The target was the flagellar FliJ protein.

Target sequence: MDNALEFLLEQAKEKENQAVLALNKANAELQGYYEQVAQIEKYRLDYCQQLVDRGKAGLTASQYGHLNRFLTQLDDTLSKQKEAEGHFKSQVDNCQEYWMELRKQRKSYEWLMEKKQKEKAKLQDQREQKQMDEFSTLLYSRQRR

Starting minibinder: MSDLTPRQRRLARRVLRNPALPRSARRRLRRVLRRPAGRHIAIHLLESADEGDEDDLVHAAAFLARVLSR

Structure prediction before any mutation:
């Protein structure tokens, strides 16, 4: 019985640890996403500036069109970032909910083990009290002689 | 790869096989596509560029390799 509970607790601890690692990975992926969006936004501003500067320097219509098309492609990509953000946020939320479920399970096993340890200690105290009572009775009996 | 649609996977493979893409850019783009965050952003830009011509796709791929790889 005690060995089975110890096995279940250790198994629950390992599952919880794996869930924490998954949650940390999901958070790192969300932060990596924000960093990459910021890089694209930075380069978009640089492209806007290039359009202004190169327009003054006399770009051909073909060169200007190419830069404008790419800028539109960057804008399209940025406009979709809210959907992608939602995806990464949902992954974090799912990992957090799963971790919380496993944490509850681990705590349940810890509570049961603690309860059983308290029951064992109570029974031992009762045995020790009974032994002391019997010893006292024996000493009293000897003294009457 | 598992979060890309079949159409998106075909697009990524087509870009990575394009001979106009330099070998170093191809390697870097693969690195971007291995990460979930990079993959998601990269595929959206490639899809937008795919509405243009093949030169747009190569330009977008080279941009991703330069800007989002480490």
């Amino acid at each position: 019985m005690d060995n089975a509970l110890e096995f279940l607790l250790e198994q629950a601890k390992e599952k919880e640890n794996q869930a924490v690692l998954a949650l940390n990975k999901a958070n790192a992926e969300l932060q990596g996403y924000y960093e990459q969006v910021a890089q694209i936004e930075k380069y978009r501003l640089d492209y806007c500036q290039q359009l202004v500067d190169r327009g003054k320097a006399g770009l051909t219509a073909s060169q200007y069109g190419h830069l404008n098309r790419f800028l539109t492609q960057l804008d399209d990509t940025l406009s979709k970032q809210k959907e992608a953000e939602g995806h990464f946020k949902s992954q974090v939320d799912n990992c957090q909910e799963y971790w919380m479920e496993l944490r509850k399970q681990r705590k349940s096993y810890e509570w049961l083990m603690e309860k059983k340890q308290k029951e064992k200690a109570k029974l031992q105290d009762q045995r020790e009290q009974k032994q002391m009572d019997e010893f006292s009775t024996l000493l009293y009996s000897r003294q009457r002689r | 790869m598992s979060d890309l649609t079949p159409r998106q996977r075909r697009l990524a493979r087509r870009v990575l096989r394009n001979p106009a893409l330099p070998r170093s850019a191809r390697r870097r783009l693969r690195r971007v596509l291995r990460r979930p965050a990079g993959r998601h952003i990269a595929i959206h830009l490639l899809e937008s560029a795919d509405e243009g011509d093949e030169d747009d796709l190569v330009h977008a791929a080279a941009f991703l390799a330069r800007v989002l790889s480490r």

All structures and outcomes here were computed, not measured, with binding predicted from a model's score for the interface.

## Step 1: Positions 35 and 63

Two binder swaps came together: Arg35 to Trp and Phe63 to Ile. Arg35, in a loop, had no lasting target contact, while Phe63, in helix 4, lay against the target's Tyr43, Phe70 and Leu74. The variant was far inferior by the score and could not be placed reliably. Ile may have underfilled that aromatic patch, though Trp35 could also have been responsible.

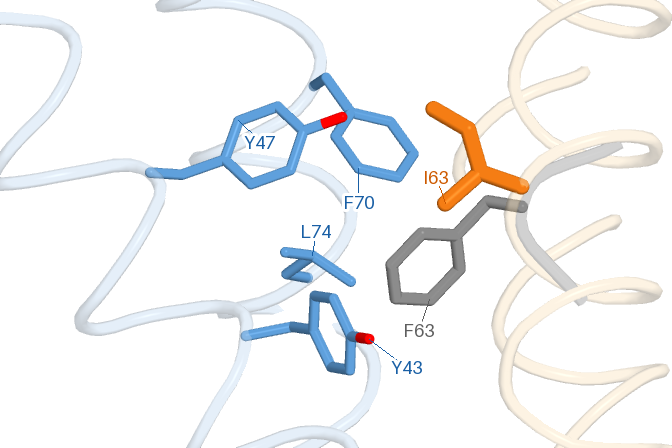
Phe63 to Ile, overlaid on the earlier pose near Tyr43, Tyr47, Phe70 and Leu74, with the old side chain gray, the new orange and target residues blue. Here and below, any dashes link polar atoms that lie close in one sampled model; the text follows the consensus of the predictions, so the two can differ.

## Step 2: Position 3

The swap was Asp3 to Ala, at a binder loop position with no stable target contact. The score was essentially level, so the starting design remained the current lead. Ala3 made no regular contact either, which probably explained the indifference, although the binder's His59 lost touch with target His66.

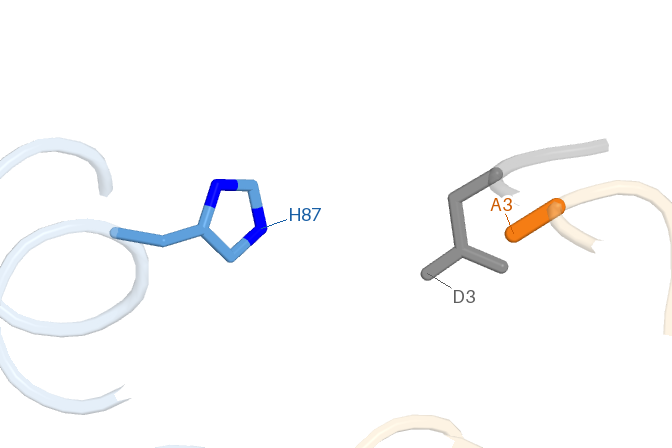
Asp3 to Ala, shown with target His87.

## Step 3: Position 38

Binder Gly38, at the start of helix 3, went to Ser. Its backbone had hydrogen-bonded to target Gln36. This design was superior by the score and became the current lead. Ser38 rested against Gln36, and the binder's Ala37 shifted from target Tyr33 to Gly32. A small side chain may have added contact while steadying the helix's first turn.

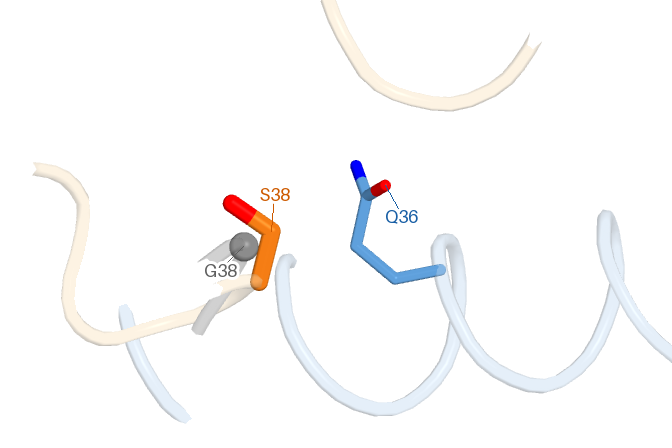
Gly38 to Ser, beside target Gln36.

## Step 4: Position 41

Next came Ile41 to Asn in binder helix 3, where Ile nestled among the target's Tyr33, Gln36, Val37 and Ile40. By the score, the result was greatly inferior, and no dependable pose emerged. A polar amide probably suited this largely hydrophobic surface poorly.

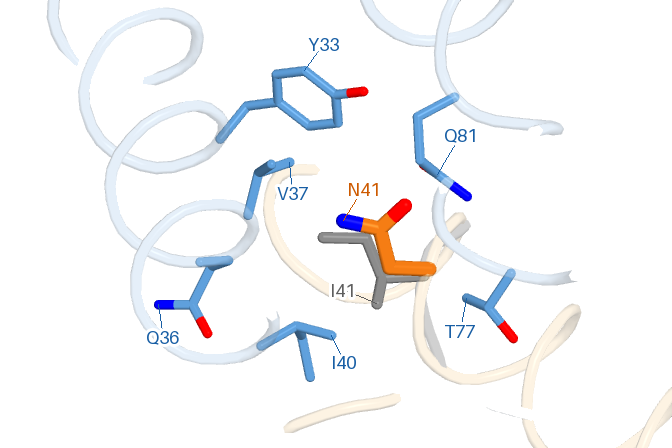
Ile41 to Asn, overlaid on the earlier pose near target Tyr33, Gln36, Val37 and Ile40.

## Step 5: Positions 44 and 56

Binder His44 went to Glu and Asp56 to Thr. His44 touched target Lys80 and hydrogen-bonded to Gln81; Asp56 formed a salt bridge with target Arg69 and a hydrogen bond with His66. The pair proved much inferior, leaving the binder's placement uncertain. Losing the charge opposite Arg69 was a plausible cause, but neither swap was tested alone.

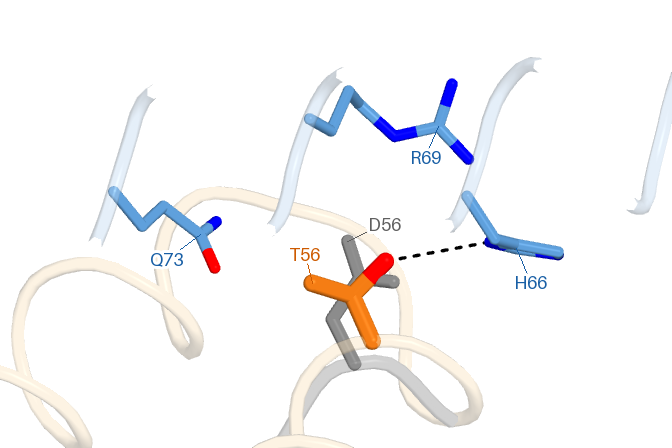
Asp56 to Thr, with target His66, Arg69 and Gln73.

## Step 6: Positions 63 and 68

This step combined binder Phe63 to Trp with Leu68 to Val. Phe63 met the target's Tyr43, Phe70 and Leu74, and Leu68, just beyond helix 4, met Gln36 and Ile40. The score put the variant far below the current lead, with no credible pose. Trp may have crowded its site, or the shorter Val may have fallen short of its partners.

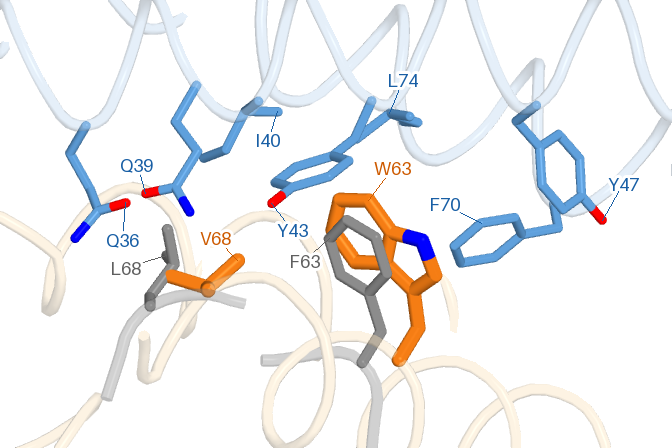
Phe63 to Trp and Leu68 to Val, among target Gln36, Ile40, Tyr43, Phe70 and Leu74.

## Step 7: Positions 41 and 45

In binder helix 3, Ile41 went to Met and Leu45 to Thr. Ile41 covered the patch around target Tyr33 and Ile40. Leu45 sat against the target's Phe70, Gln73, Leu74 and Thr77, with a backbone hydrogen bond to Thr77. The outcome was far inferior and the pose unresolved. Flexible Met or small, polar Thr could each have loosened the hydrophobic fit.

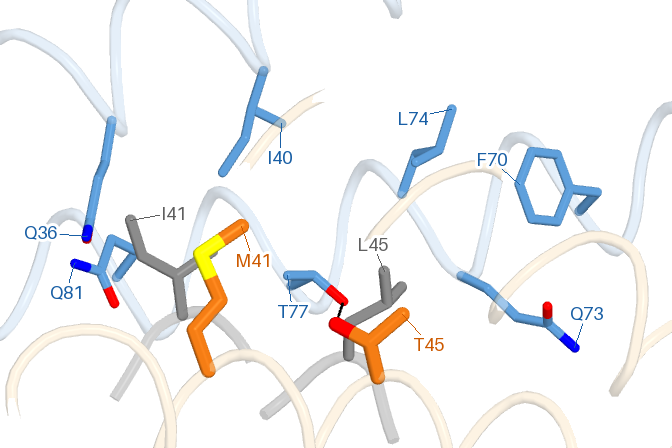
Ile41 to Met and Leu45 to Thr, facing target Ile40, Phe70, Leu74 and Thr77.

## Step 8: Positions 1 and 40

The binder swaps were Met1 to Pro and His40 to Pro. Met1 had no persistent contact, and His40 only grazed target Ala84. Superior by the score, this variant took over as the current lead. Pro40 settled against the target's Ala84 and Phe88, while Pro1 brushed His87. Proline is often tolerated in a helix's first turn, and its nonpolar ring may have suited that surface, though the two contributions were not separated.

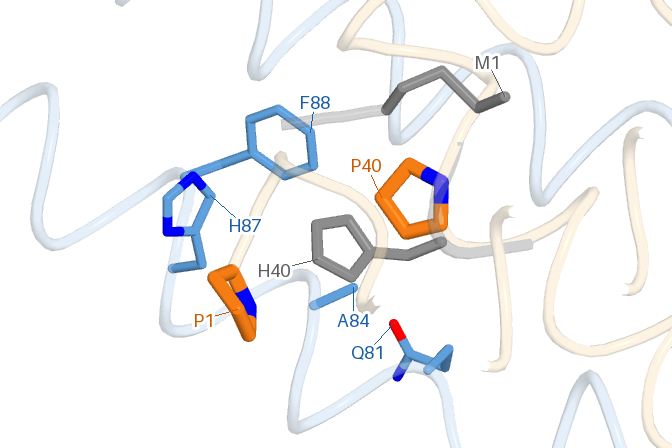
His40 to Pro and Met1 to Pro, near target Ala84, His87 and Phe88.

## Step 9: Positions 37 and 45

Binder Ala37 to Ile was paired with Leu45 to Gln. Ala37 lay on target Gly32, and Leu45 on Phe70, Gln73, Leu74 and Thr77. This design was inferior by a wide margin and had no trustworthy pose. Gln may have brought polarity into a hydrophobic site, or Ile may have been too bulky for the close approach to Gly32.

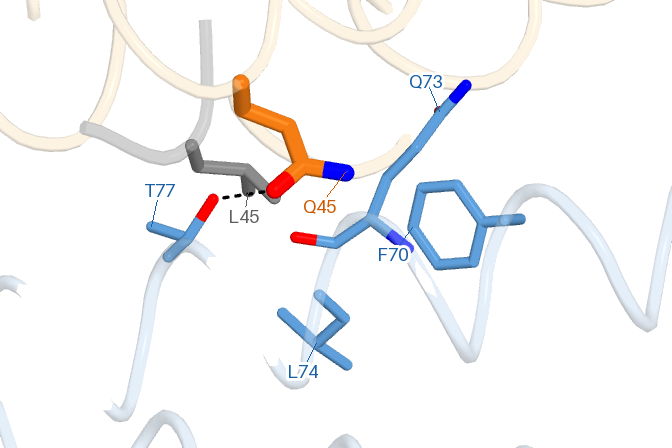
Leu45 to Gln, with target Phe70, Gln73, Leu74 and Thr77.

## Step 10: Position 52

Gly52, in binder helix 3 and without consistent target contact, went to Asp. The score judged the swap far inferior, and the model found no reliable placement. The contacts did not explain the drop.

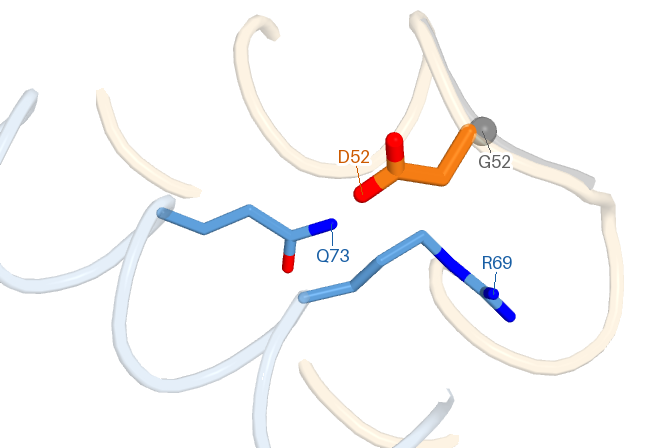
Gly52 to Asp, overlaid on the earlier pose near target Arg69 and Gln73.

## Step 11: Positions 1 and 68

Here binder Pro1 went to Ala and Leu68 to Phe. Pro1 lightly touched target His87, while Leu68 leaned on Gln36 and Ile40. The variant came out greatly inferior, its pose in doubt. A larger, rigid ring may have fitted badly at 68, although an effect of Ala1 could not be excluded.

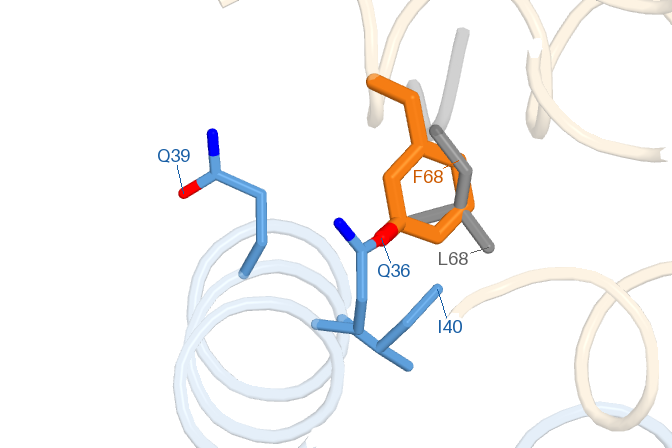
Leu68 to Phe, beside target Gln36, Gln39 and Ile40.

## Step 12: Positions 1 and 44

Binder Pro1 to Met came with His44 to Ser. Pro1 skimmed target His87, and His44 rested on Lys80. Neither superior nor inferior by the score, the pair was not carried forward. Met1 made no lasting contact, and Ser44 just reached the target's Thr77, Lys80 and Gln81. Binder Ile41 and Asp56 gained contacts with target Gln81 and Arg69, respectively, perhaps offsetting small losses. Neither Pro1 nor His44 appeared essential.

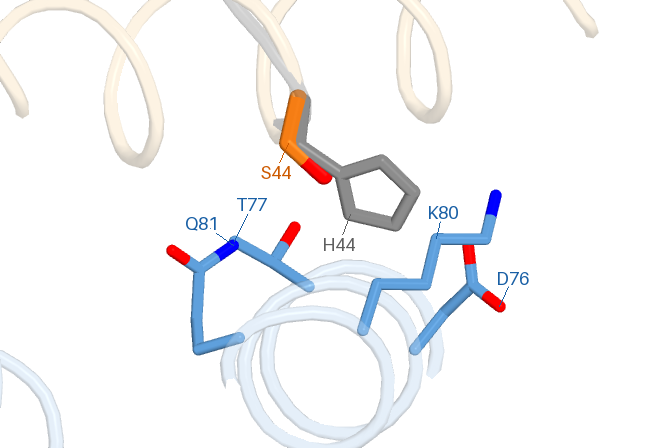
His44 to Ser, with target Asp76, Thr77, Lys80 and Gln81.

## Step 13: Positions 2 and 52

The swaps were binder Ser2 to Pro and Gly52 to Asp. Ser2 had marginal contact with target His87, and Gly52 had no regular partner. The combination was superior by the score and became the current lead. Pro2 pressed against His87. Asp52 lay against target Arg69 and hydrogen-bonded to Gln73, as Asp56 now also did.

An acid near Arg69 made chemical sense, yet Asp52 alone had fared far worse on the same lead. Pro2 therefore changed the outcome, perhaps by steadying the pose, but it was never tested by itself.

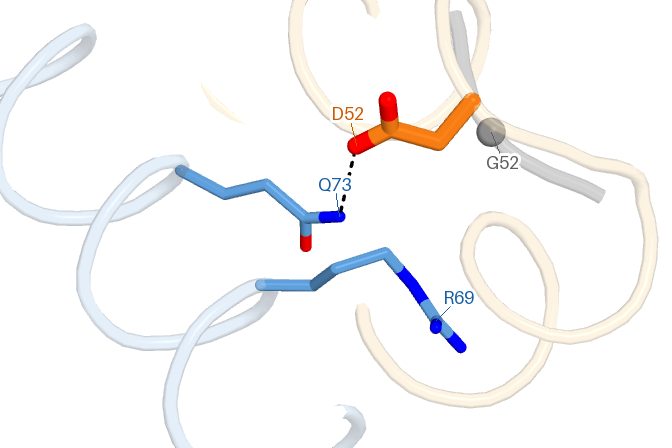
Gly52 to Asp, next to target Arg69 and Gln73.

## Step 14: Positions 45 and 63

Binder Leu45 went to Ile and Phe63 to His. Both old residues contacted the target's Phe70 and Leu74; Leu45 also reached Gln73 and Thr77, and Phe63 reached Ile40 and Tyr43. The score marked the result as far inferior, and no convincing pose was found. Either Ile's different branching or His's polarity could have disturbed this shared patch.

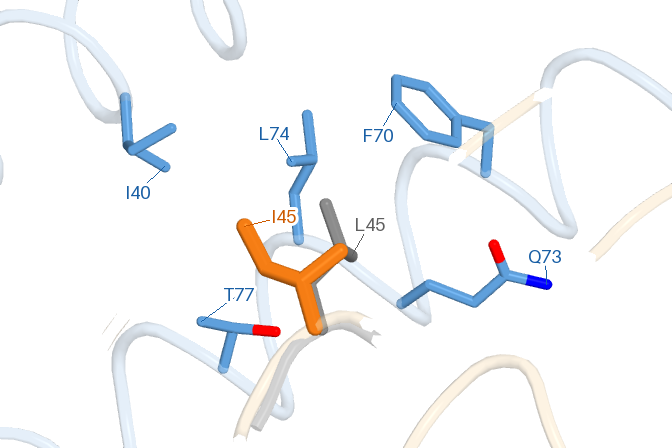
Leu45 to Ile, overlaid on the earlier pose near target Phe70, Gln73, Leu74 and Thr77.

## Step 15: Position 41

The swap was binder Ile41 to His, opposite the target's Tyr33, Gln36, Val37 and Ile40. It was much inferior by the score, with no settled pose. As with Asn, a polar side chain of different shape probably could not replace Ile's close nonpolar fit.

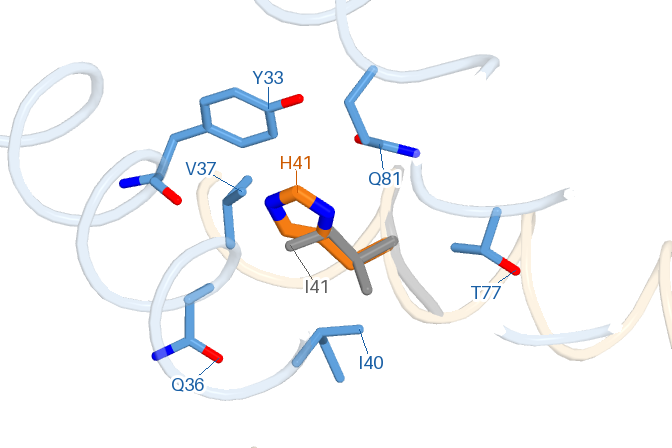
Ile41 to His, overlaid on the earlier pose near target Tyr33, Gln36, Val37 and Ile40.

## Step 16: Positions 47 and 68

Binder Glu47 to Arg accompanied Leu68 to Ile. Glu47, in helix 3, had no sustained target contact, whereas Leu68 touched target Gln36 and Ile40. This variant was far inferior to the current lead and could not be positioned with confidence. Leu's exact shape may have mattered, or the charge reversal may have had an indirect effect.

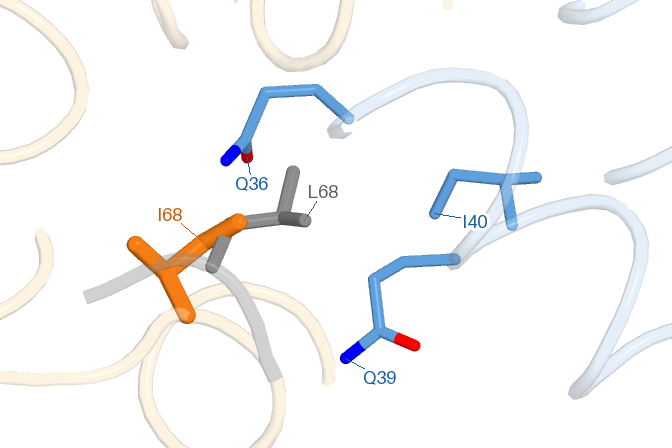
Leu68 to Ile, overlaid on the earlier pose near target Gln36, Gln39 and Ile40.

## What the predictions favor

The best design came from step 13 and carried Pro1, Pro2, Ser38, Pro40 and Asp52. It was far superior to the start by the score, with a confidently predicted interface.

Final sequence: PPDLTPRQRRLARRVLRNPALPRSARRRLRRVLRRPASRPIAIHLLESADEDDEDDLVHAAAFLARVLSR

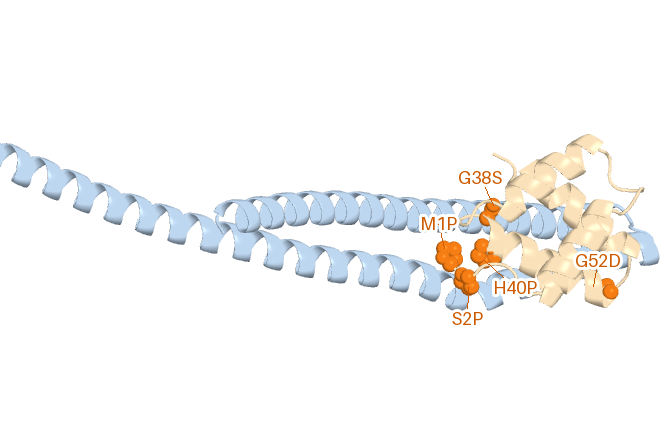
The whole final complex, with the target pale blue, the binder pale orange and side chains that differ from the start as orange spheres.

The predictions favored a hydrophobic center: binder Ile41 against target Tyr33, Val37 and Ile40, Leu45 and Phe63 against Phe70 and Leu74, and Leu68 against Gln36 and Ile40. The evidence was clearest at 41, where single polar swaps were very costly. Every variant at 45, 63 or 68 also fell sharply, but each carried a second swap.

Around that center, the predictions favored a small Ser38 by target Gln36, prolines at 2 and 40 by His87, Ala84 and Phe88, and acids at 52 and 56 facing Arg69 and Gln73. Binder positions 1, 3 and 44 tolerated some change. They argued against Asp52 without Pro2, and against altering the polarity, size or branching of the central side chains.